Designing a minibinder against a GFA family protein

The target is a GFA family protein from Roseobacteraceae, possibly just one domain of it: MDYHAECYCGVVKLAIQGDPVVQCYCHCSSCRKWSGQPVTACILWPEAQVNIVAGRDQMHRHSNTDHPEGGKFSCKICGGAIGTFLPGSRMYDIFGGVLRDFTFQPSSHINYQERVFDLVDGLPKFRDMPEMAGGSGVMLNEAERLAP

The starting design is a 68-residue minibinder: SAKLWKLRFQFARKYPDAFAPEGREDALELIDVITSAESDSEEAIRRVRKVMRKMIRNAKRRAREAAQ

Co-folded model of the target and the binder:
Amino acid sequence: MDYHAECYCGVVKLAIQGDPVVQCYCHCSSCRKWSGQPVTACILWPEAQVNIVAGRDQMHRHSNTDHPEGGKFSCKICGGAIGTFLPGSRMYDIFGGVLRDFTFQPSSHINYQERVFDLVDGLPKFRDMPEMAGGSGVMLNEAERLAP
Amino acid sequence: SAKLWKLRFQFARKYPDAFAPEGREDALELIDVITSAESDSEEAIRRVRKVMRKMIRNAKRRAREAAQ
């Protein structure tokens, strides 16, 4: 299955081939600050499956580190956020909200310790990340903030 | 499968130069071998590692050519 994503104004366009590796909710403060949202839809694609098919020269990259490739991508024209490139794993994290005709099917939550609300949906809640992704694998109770 | 993806994530951390743009076809082949495997069998692991070894060889060749 092939997918498409674009910024708010449509100048930056991605063509994405094949299935994502992982779909999850990310509660980390970094993603929340950048998106302005209390939680983000995190969808991971290997670098080779993602092609910028329009507007590459209108993409803005921001990184809080000196890594030459990693960072958060948005559109210079509209400011619309697209996603993050993760150089350590060579993965793109594309926001679920910018994908066309894509049904978000999360299997878990990551960085749940940083959450700003409890999301009670029965899915596994990782404190940080699963071991596969280099995390602790530790899971948290999904309703701690709502407990009496 | 989860084990085969773990191998690829570990590989990307250890050998970032293997993922240079010139090697995109090999990177797609690696994904295909991972996604086509029905299990985490020894044969599936061998196939994944074979592509990874090719990617390392190609990265070393590119590095030698760049140093000339």

All structures and binding outcomes here are computed predictions, and none comes from an experiment.

What is the expected binding outcome of p.Lys6Asn, p.Phe19His and p.Ile31Val together? Binding is predicted to be much weaker, so the starting design remains the working design. In it, Ile31 on the second helix rests against the target's Pro46 and Gln49, loop residue Phe19 lies against the target's Arg90, and Lys6 grazes the target's Met132. The mutant has no reliable pose. Valine is a carbon short of isoleucine and histidine is more polar than phenylalanine, so both may give up nonpolar contact.

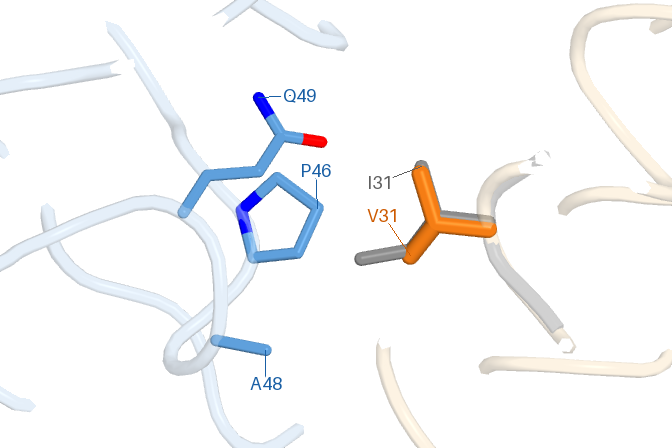
The p.Ile31Val edit is overlaid on the earlier pose near the target's Pro46, Ala48 and Gln49, with the old side chain gray, the new one orange and target residues blue. In every panel, a dashed line is a polar contact in that particular model; the text follows the consensus of the predictions, so the two can differ.

How does a mutant with p.Arg8Trp, p.Phe19Met and p.Glu25Asp stack up against the working design? Far ahead in predicted binding, and it becomes the working design. On the first helix, Arg8 hydrogen-bonds to the target's backbone at Ser89 and Arg90. Trp8 keeps the bond to Ser89 and adds packing against the target's Pro46 and Met91, as suits a broad ring with an NH donor. Met19 takes over the contact with the target's Arg90, and position 25 has no lasting contact either way.

Elsewhere, the binder's Trp5, Lys6 and Phe9 gain packing on the target's Met91, Met132 and Ser89, respectively, while its Arg13 loses a backbone hydrogen bond to the target's Gly88. Trp8 is a plausible source of the gain, but it is never tested alone.

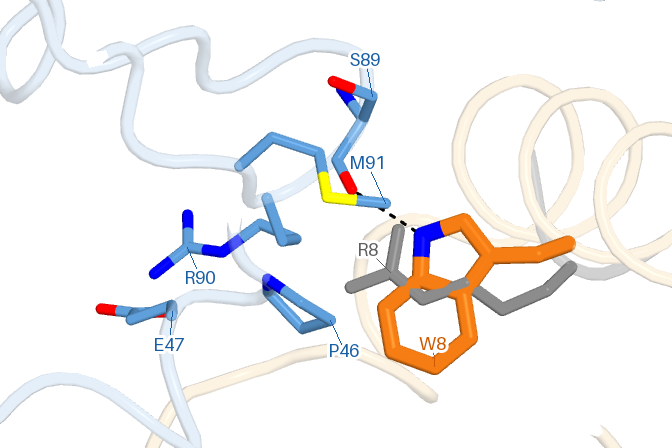
The p.Arg8Trp edit is shown with the target's Pro46, Ser89, Arg90 and Met91.

What do p.Trp5Tyr, p.Phe9Ile and p.Ile31Gln mean for binding? A large predicted reduction, and the edits are dropped. On the first helix, Trp5 covers the target's Val21, Pro46 and Met91, while Phe9 meets its Leu44, Ser89, Met91 and Met132. This mostly nonpolar surface seems suited to big rings. The mutant, which cannot be placed with confidence, shrinks one ring, removes the other and makes position 31 polar.

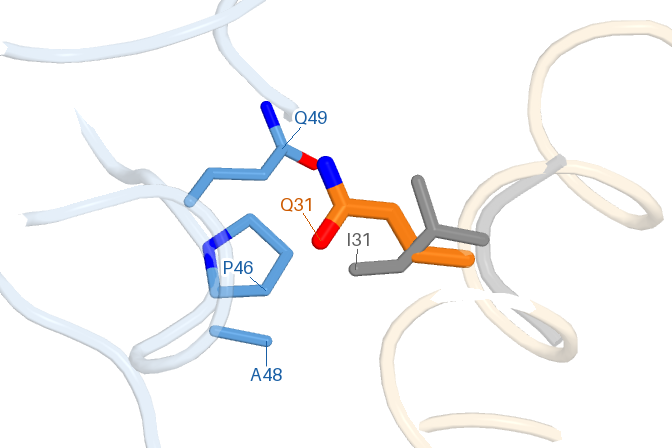
The p.Ile31Gln edit is overlaid on the earlier pose near the target's Pro46, Ala48 and Gln49.

Does a mutant carrying p.Trp5Tyr, p.Met19Glu and p.Arg24Lys gain or lose affinity? It is predicted to lose a great deal, and the working design stays. Arg24, on the second helix, hydrogen-bonds to the target's Gln17 and to the backbone of Ala48, a residue it also leans on. Lysine keeps the charge but lacks arginine's flat, branched set of donors. Glu19 might seem a good partner for the target's Arg90, but no dependable pose emerges to show such a pairing.

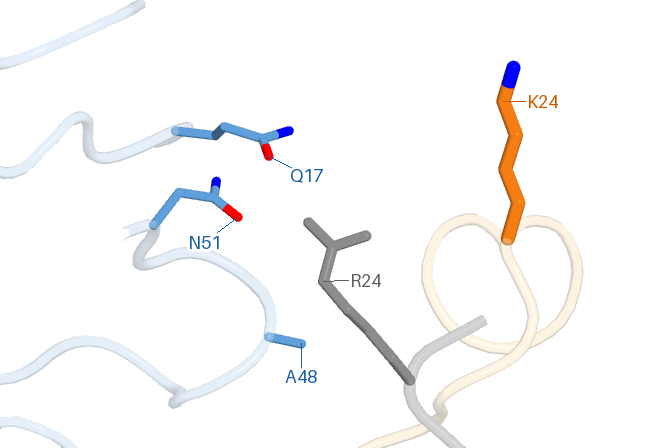
The p.Arg24Lys edit is overlaid on the earlier pose near the target's Gln17, Ala48 and Asn51.

Up, down or flat: where does binding go with p.Ala12Leu, p.Arg13Leu and p.Pro21Trp? Far down in the prediction, so none is kept. Ala12 on the first helix sits against the target's Ser89, Arg13 only brushes its Gly88, and the binder's Pro21 rests on its Arg90 from the loop. The mutant's placement is uncertain. Leucine may be too big for alanine's space, and tryptophan adds bulk while removing proline's restraint on the loop.

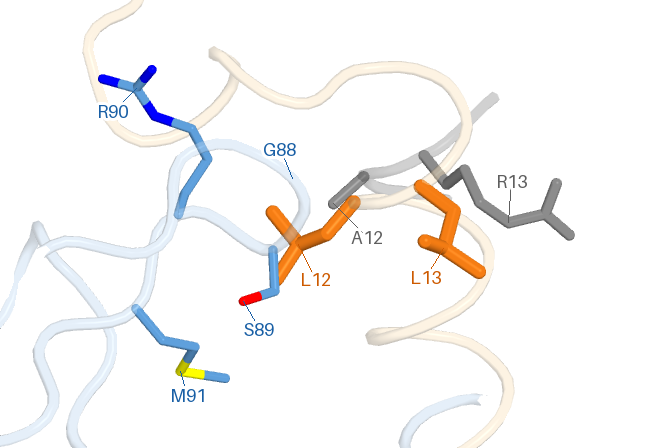
The p.Ala12Leu and p.Arg13Leu edits are overlaid on the earlier pose near the target's Gly88, Ser89, Arg90 and Met91.

What should we expect from p.Lys6Glu, p.Phe9Leu and p.Ile31Thr? Predicted binding is greatly diminished, which leaves the working design unchanged. Lys6 lies along the target's Met132, and glutamate both shortens that side chain and reverses its charge. Leu9 lacks the flat face that Phe9 offers the target's methionines, and Thr31 brings a hydroxyl to a packing position. Any of these could explain why no convincing pose is found.

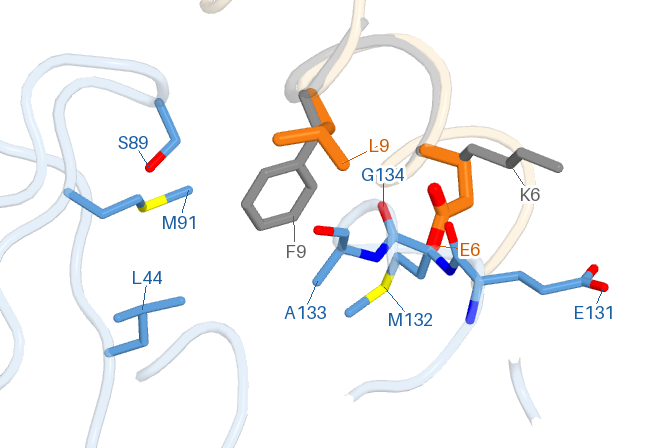
The p.Phe9Leu and p.Lys6Glu edits are overlaid on the earlier pose near the target's Leu44, Met91, Glu131 and Met132.

How does the combination of p.Phe9Met, p.Ala12Leu and p.Arg24Leu compare with the working design? Its predicted binding is far behind, and it is set aside. Leu24 has no side-chain donors to replace the bonds from Arg24 to the target's Gln17 and Ala48, and Leu12 may again crowd the target's Ser89. Methionine is nonpolar, but more flexible than Phe9. With no trustworthy pose, these remain inferences.

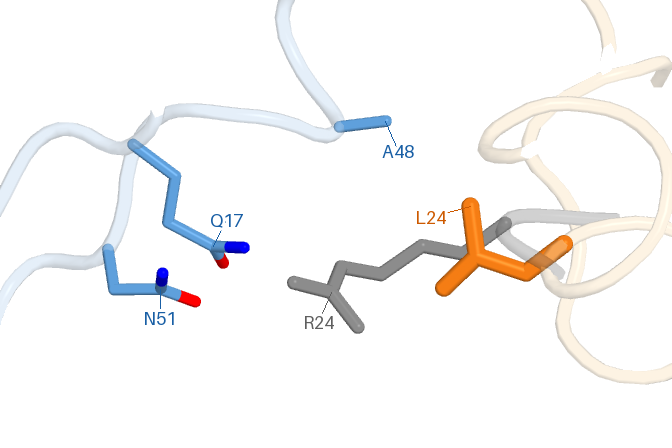
The p.Arg24Leu edit is overlaid on the earlier pose near the target's Gln17, Ala48 and Asn51.

What is the consequence for binding of p.Arg13His, p.Arg24Ile and p.Leu28Val? Binding is modelled as sharply reduced, and the working design stands. Arg24 and Leu28 lie a helical turn apart, and both touch the target's Ala48. Their replacements are shorter and branch near the backbone, which helices tend to disfavor, and Ile24 also gives up the side-chain hydrogen bonds. Arg13 has little contact to lose. The mutant finds no clear position on the target.

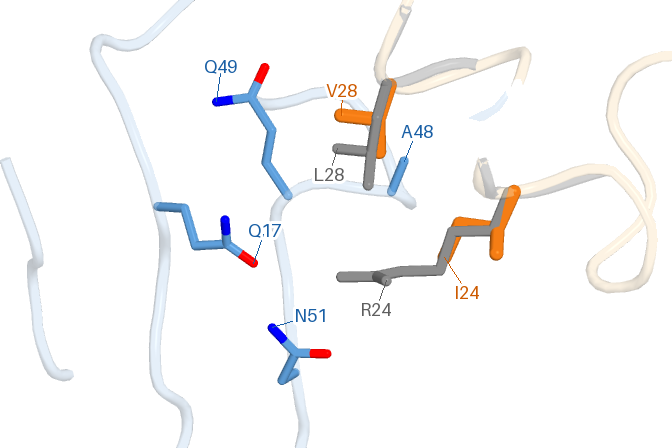
The p.Arg24Ile and p.Leu28Val edits are overlaid on the earlier pose near the target's Gln17, Ala48, Gln49 and Asn51.

Is affinity gained or lost with p.Lys6Arg, p.Met19Tyr and p.Ile31Leu? Lost, by a wide predicted margin, so the mutant is discarded. Arg6 keeps the charge beside the target's Met132, Tyr19 restores a ring near its Arg90, and Leu31 matches isoleucine's size beside its Pro46 and Gln49. Yet the pose becomes unreliable. Exact shape may matter, though the contacts offer no clear explanation.

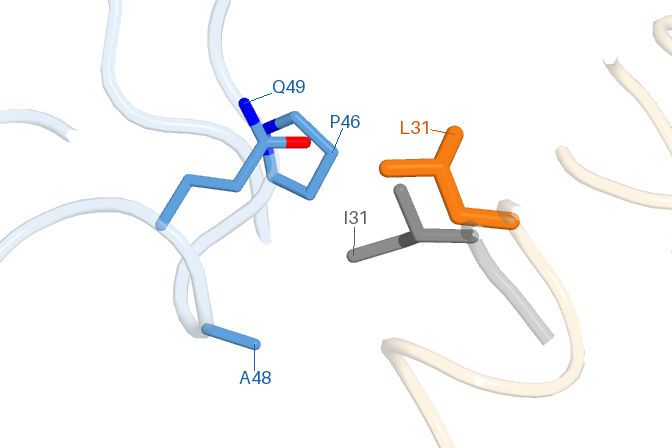
The p.Ile31Leu edit is shown with the target's Pro46, Ala48 and Gln49.

Does binding move up, move down or stay flat after p.Trp5Tyr, p.Lys6Arg and p.Arg24Lys? It is computed to move far down, and the edits are left behind. Each preserves a chemical class, but the mutant has no settled pose. Tyrosine may cover less of the target's Val21, Pro46 and Met91 than Trp5 does, and lysine may not reach both its Gln17 and Ala48 as Arg24 does.

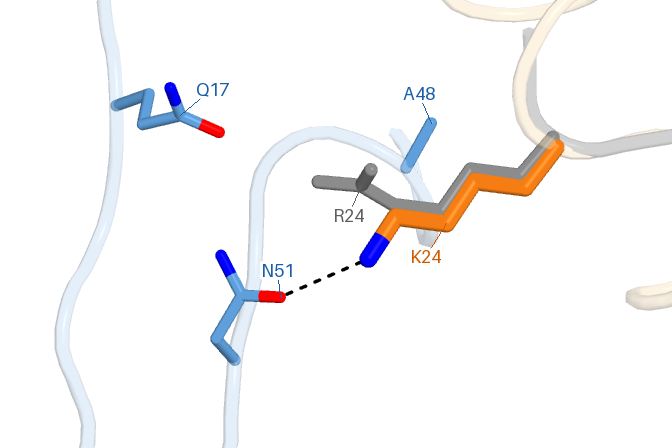
The p.Arg24Lys edit is shown with the target's Gln17, Ala48 and Asn51.

What binding outcome is likely for p.Trp5Tyr, p.Met19Trp and p.Ala27Ile? Binding is predicted to be far weaker, so the working design is retained. Ala27 on the second helix just grazes the target's Ala48, and Met19 lies against its Arg90. Larger residues could fill space at these spots or collide with it, and the uncertain pose cannot tell us which. Every mutant with Tyr5 fares badly, though always alongside other edits.

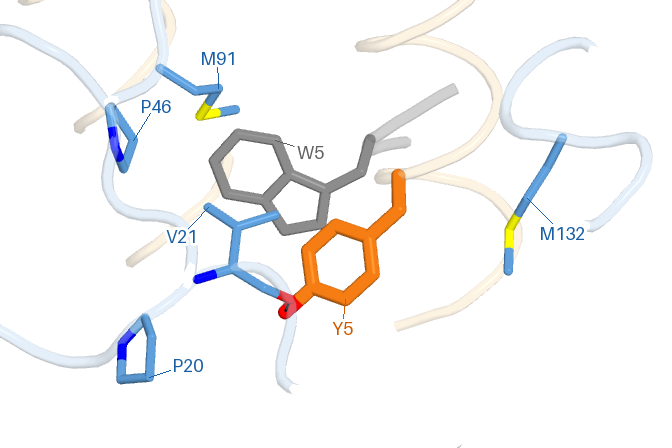
The p.Trp5Tyr edit is shown with the target's Val21, Pro46, Met91 and Met132.

Where do p.Met19Gln, p.Pro21Lys and p.Ile31Trp put the binder relative to the working design? Far behind in expected binding, and they are not carried forward. The binder's Met19 and Pro21 both offer nonpolar surface to the target's Arg90. Glutamine is polar, and lysine would set one positive charge near another. Trp31 may also be too bulky beside the target's Pro46 and Gln49. No credible pose results.

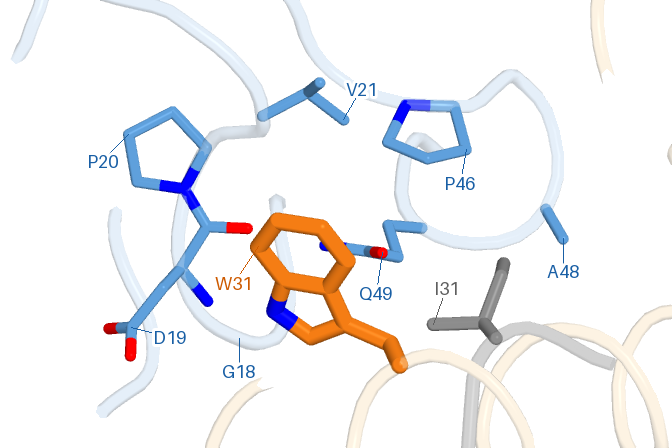
The p.Ile31Trp edit is shown with the target's Asp19, Val21, Pro46 and Gln49.

How would you sum up the effect of p.Lys6Ser, p.Arg13Lys and p.Ile31Met on binding? As a large predicted reduction, with the working design left as it is. Serine lacks the long chain that Lys6 lays against the target's Met132, and methionine trades the compact branch of Ile31 for a flexible chain near the target's Pro46. These seem likelier causes of the doubtful pose than position 13, which hardly meets the target.

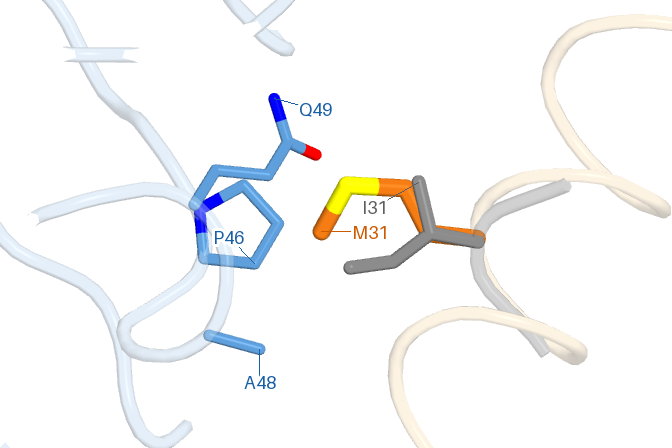
The p.Ile31Met edit is overlaid on the earlier pose near the target's Pro46, Ala48 and Gln49.

Do p.Ala20Pro, p.Thr35Asn and p.Met52Gln win affinity or cost it? They are predicted to cost a great deal, and the mutant is dropped. None of the original residues touches the target consistently, so the contacts do not explain why the mutant lacks a reliable pose. Proline might reshape the loop between the binder's Met19 and Pro21, or Gln52 on the third helix might unsettle the fold.

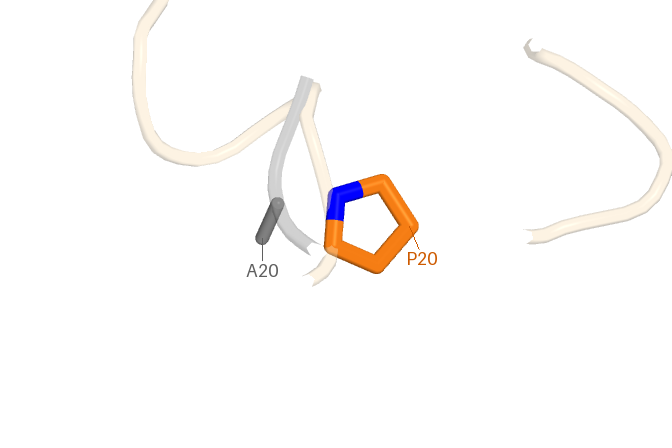
The p.Ala20Pro edit is overlaid on the earlier pose, with no target residue near enough to draw.

Up, down or flat for p.Trp8Tyr, p.Ala12Val and p.Ile31Trp? Steeply down in computed binding, so the working design holds. Trp8 packs against the target's Pro46 and Met91 while bonding to the backbone of its Ser89, and tyrosine's smaller ring and differently placed donor may not manage both jobs. Val12 and Trp31 add bulk where smaller residues already touch the target. The mutant cannot be positioned with any assurance.

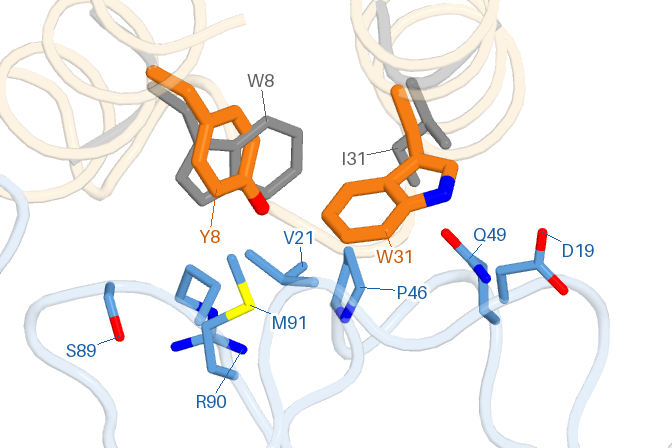
The p.Ile31Trp and p.Trp8Tyr edits are overlaid on the earlier pose near the target's Pro46, Gln49, Ser89 and Met91.

What is expected of binding with p.Phe9Tyr, p.Arg13Gln and p.Leu28Gln? A large decline is predicted, and the edits are not adopted. Tyrosine adds a hydroxyl to the Phe9 ring among the target's Leu44, Met91 and Met132, while Gln28 replaces leucine's nonpolar contact with its Ala48. Burying polar groups without partners is costly, which could account for the poorly defined pose. Position 13 has only a glancing contact at stake.

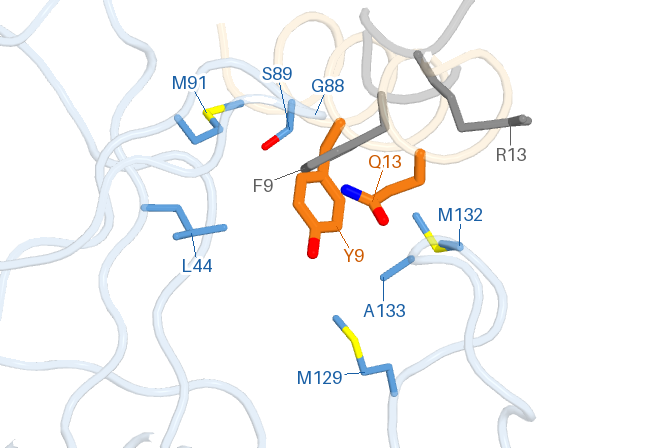
The p.Phe9Tyr and p.Arg13Gln edits are shown with the target's Leu44, Gly88, Ser89, Met91 and Met132.

How does a mutant with p.Ala2Leu, p.Phe9Tyr and p.Pro21Asn measure up to the working design? It trails far behind in predicted binding and is set aside. Ala2, at the start of the first helix, skims the target's Met132, but without a dependable pose there is no sign that leucine extends this contact. Tyr9 again brings a hydroxyl to a nonpolar patch, and Asn21 may loosen the loop facing the target's Arg90.

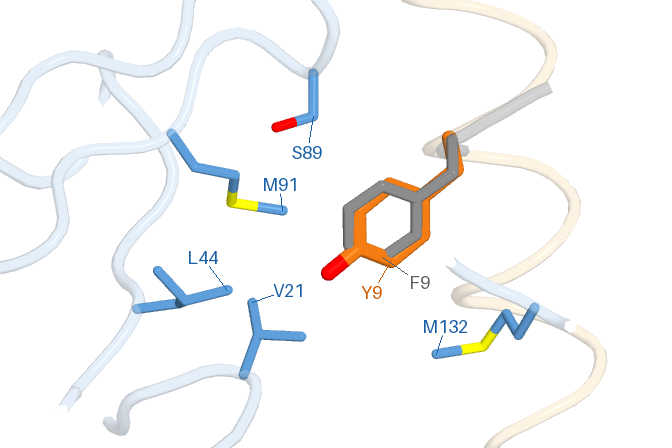
The p.Phe9Tyr edit is shown with the target's Val21, Leu44, Ser89, Met91 and Met132.

What do p.Arg13Lys, p.Thr35Asn and p.Glu38Pro do to binding? They enhance it in the prediction, and this mutant becomes the working design. Lys13 brushes the target's Gly88 just as arginine does, and positions 35 and 38 make no steady contact before or after, so the contacts leave the gain unexplained. Pro38 might stiffen the loop after the second helix. Lys13 and Asn35 each also appear in a much poorer mutant, a reminder that a group's result is no verdict on each edit.

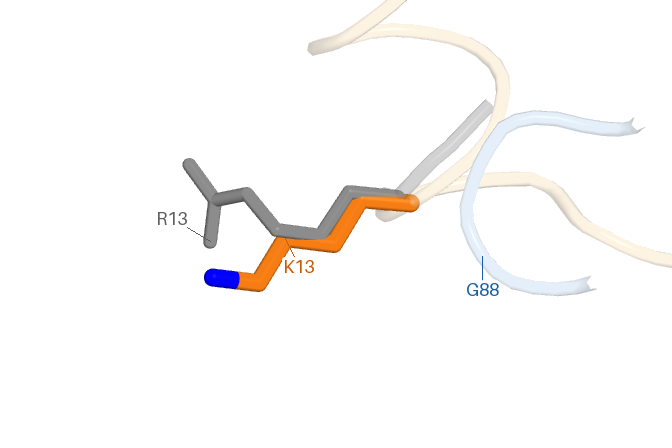
The p.Arg13Lys edit is shown with the target's Gly88.

Does the binder gain or lose affinity through p.Ala2Val, p.Arg24His and p.Ala27Leu? It is expected to lose heavily, and the working design is kept. Here Arg24 still leans on the target's Ala48 and bonds to its backbone, and histidine is probably too short to do the same. Val2 and Leu27 enlarge residues that only skim the target's Met132 and Ala48. The resulting pose is too uncertain to interpret.

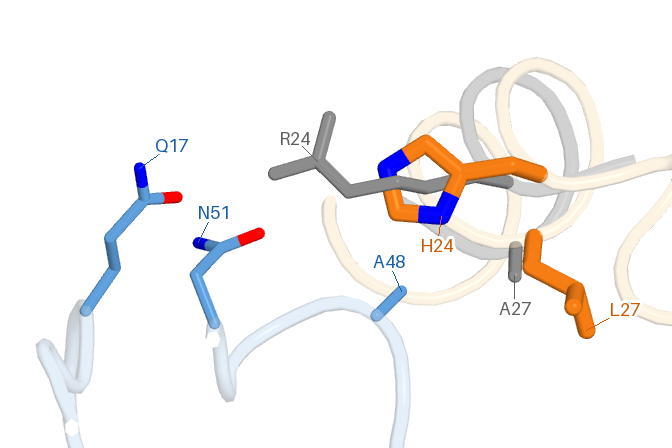
The p.Arg24His and p.Ala27Leu edits are shown with the target's Gln17, Ala48 and Asn51.

The best design overall carries p.Arg8Trp, p.Arg13Lys, p.Phe19Met, p.Glu25Asp, p.Thr35Asn and p.Glu38Pro. It has a confidently modelled interface and is predicted to bind far better than the starting design.

Its sequence is: SAKLWKLWFQFAKKYPDAMAPEGRDDALELIDVINSAPSDSEEAIRRVRKVMRKMIRNAKRRAREAAQ

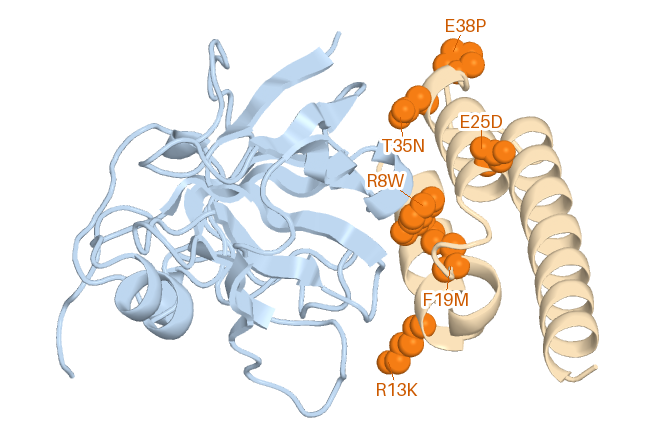
The whole final complex is shown with the target pale blue, the binder pale orange and side chains that differ from the start as orange spheres.

For this target, the predictions favor large aromatic residues on the binder's first helix. Trp5, Trp8 and Phe9 together cover the target's Val21, Leu44, Pro46, Met91 and Met132, and Trp8 also bonds to the backbone of its Ser89. Beside them, the favored design has the long chain of Lys6 against the target's Met132 and a small Ala12 against its Ser89. In the loop, the binder's nonpolar Met19 and Pro21 meet the target's Arg90. On the second helix, Arg24 supplies reach and a hydrogen bond to the target's Ala48, Leu28 packs against that same residue, and the branched Ile31 fits its Pro46 and Gln49.

The predictions disfavor mutants that shrink or remove those rings, add a hydroxyl at binder position 9, enlarge Ala12 or Ala27, make the nonpolar contacts polar, or replace Arg24 or Ile31, even with a close relative. Because every edit comes with others, these preferences describe combinations, and the share of any single residue remains an inference.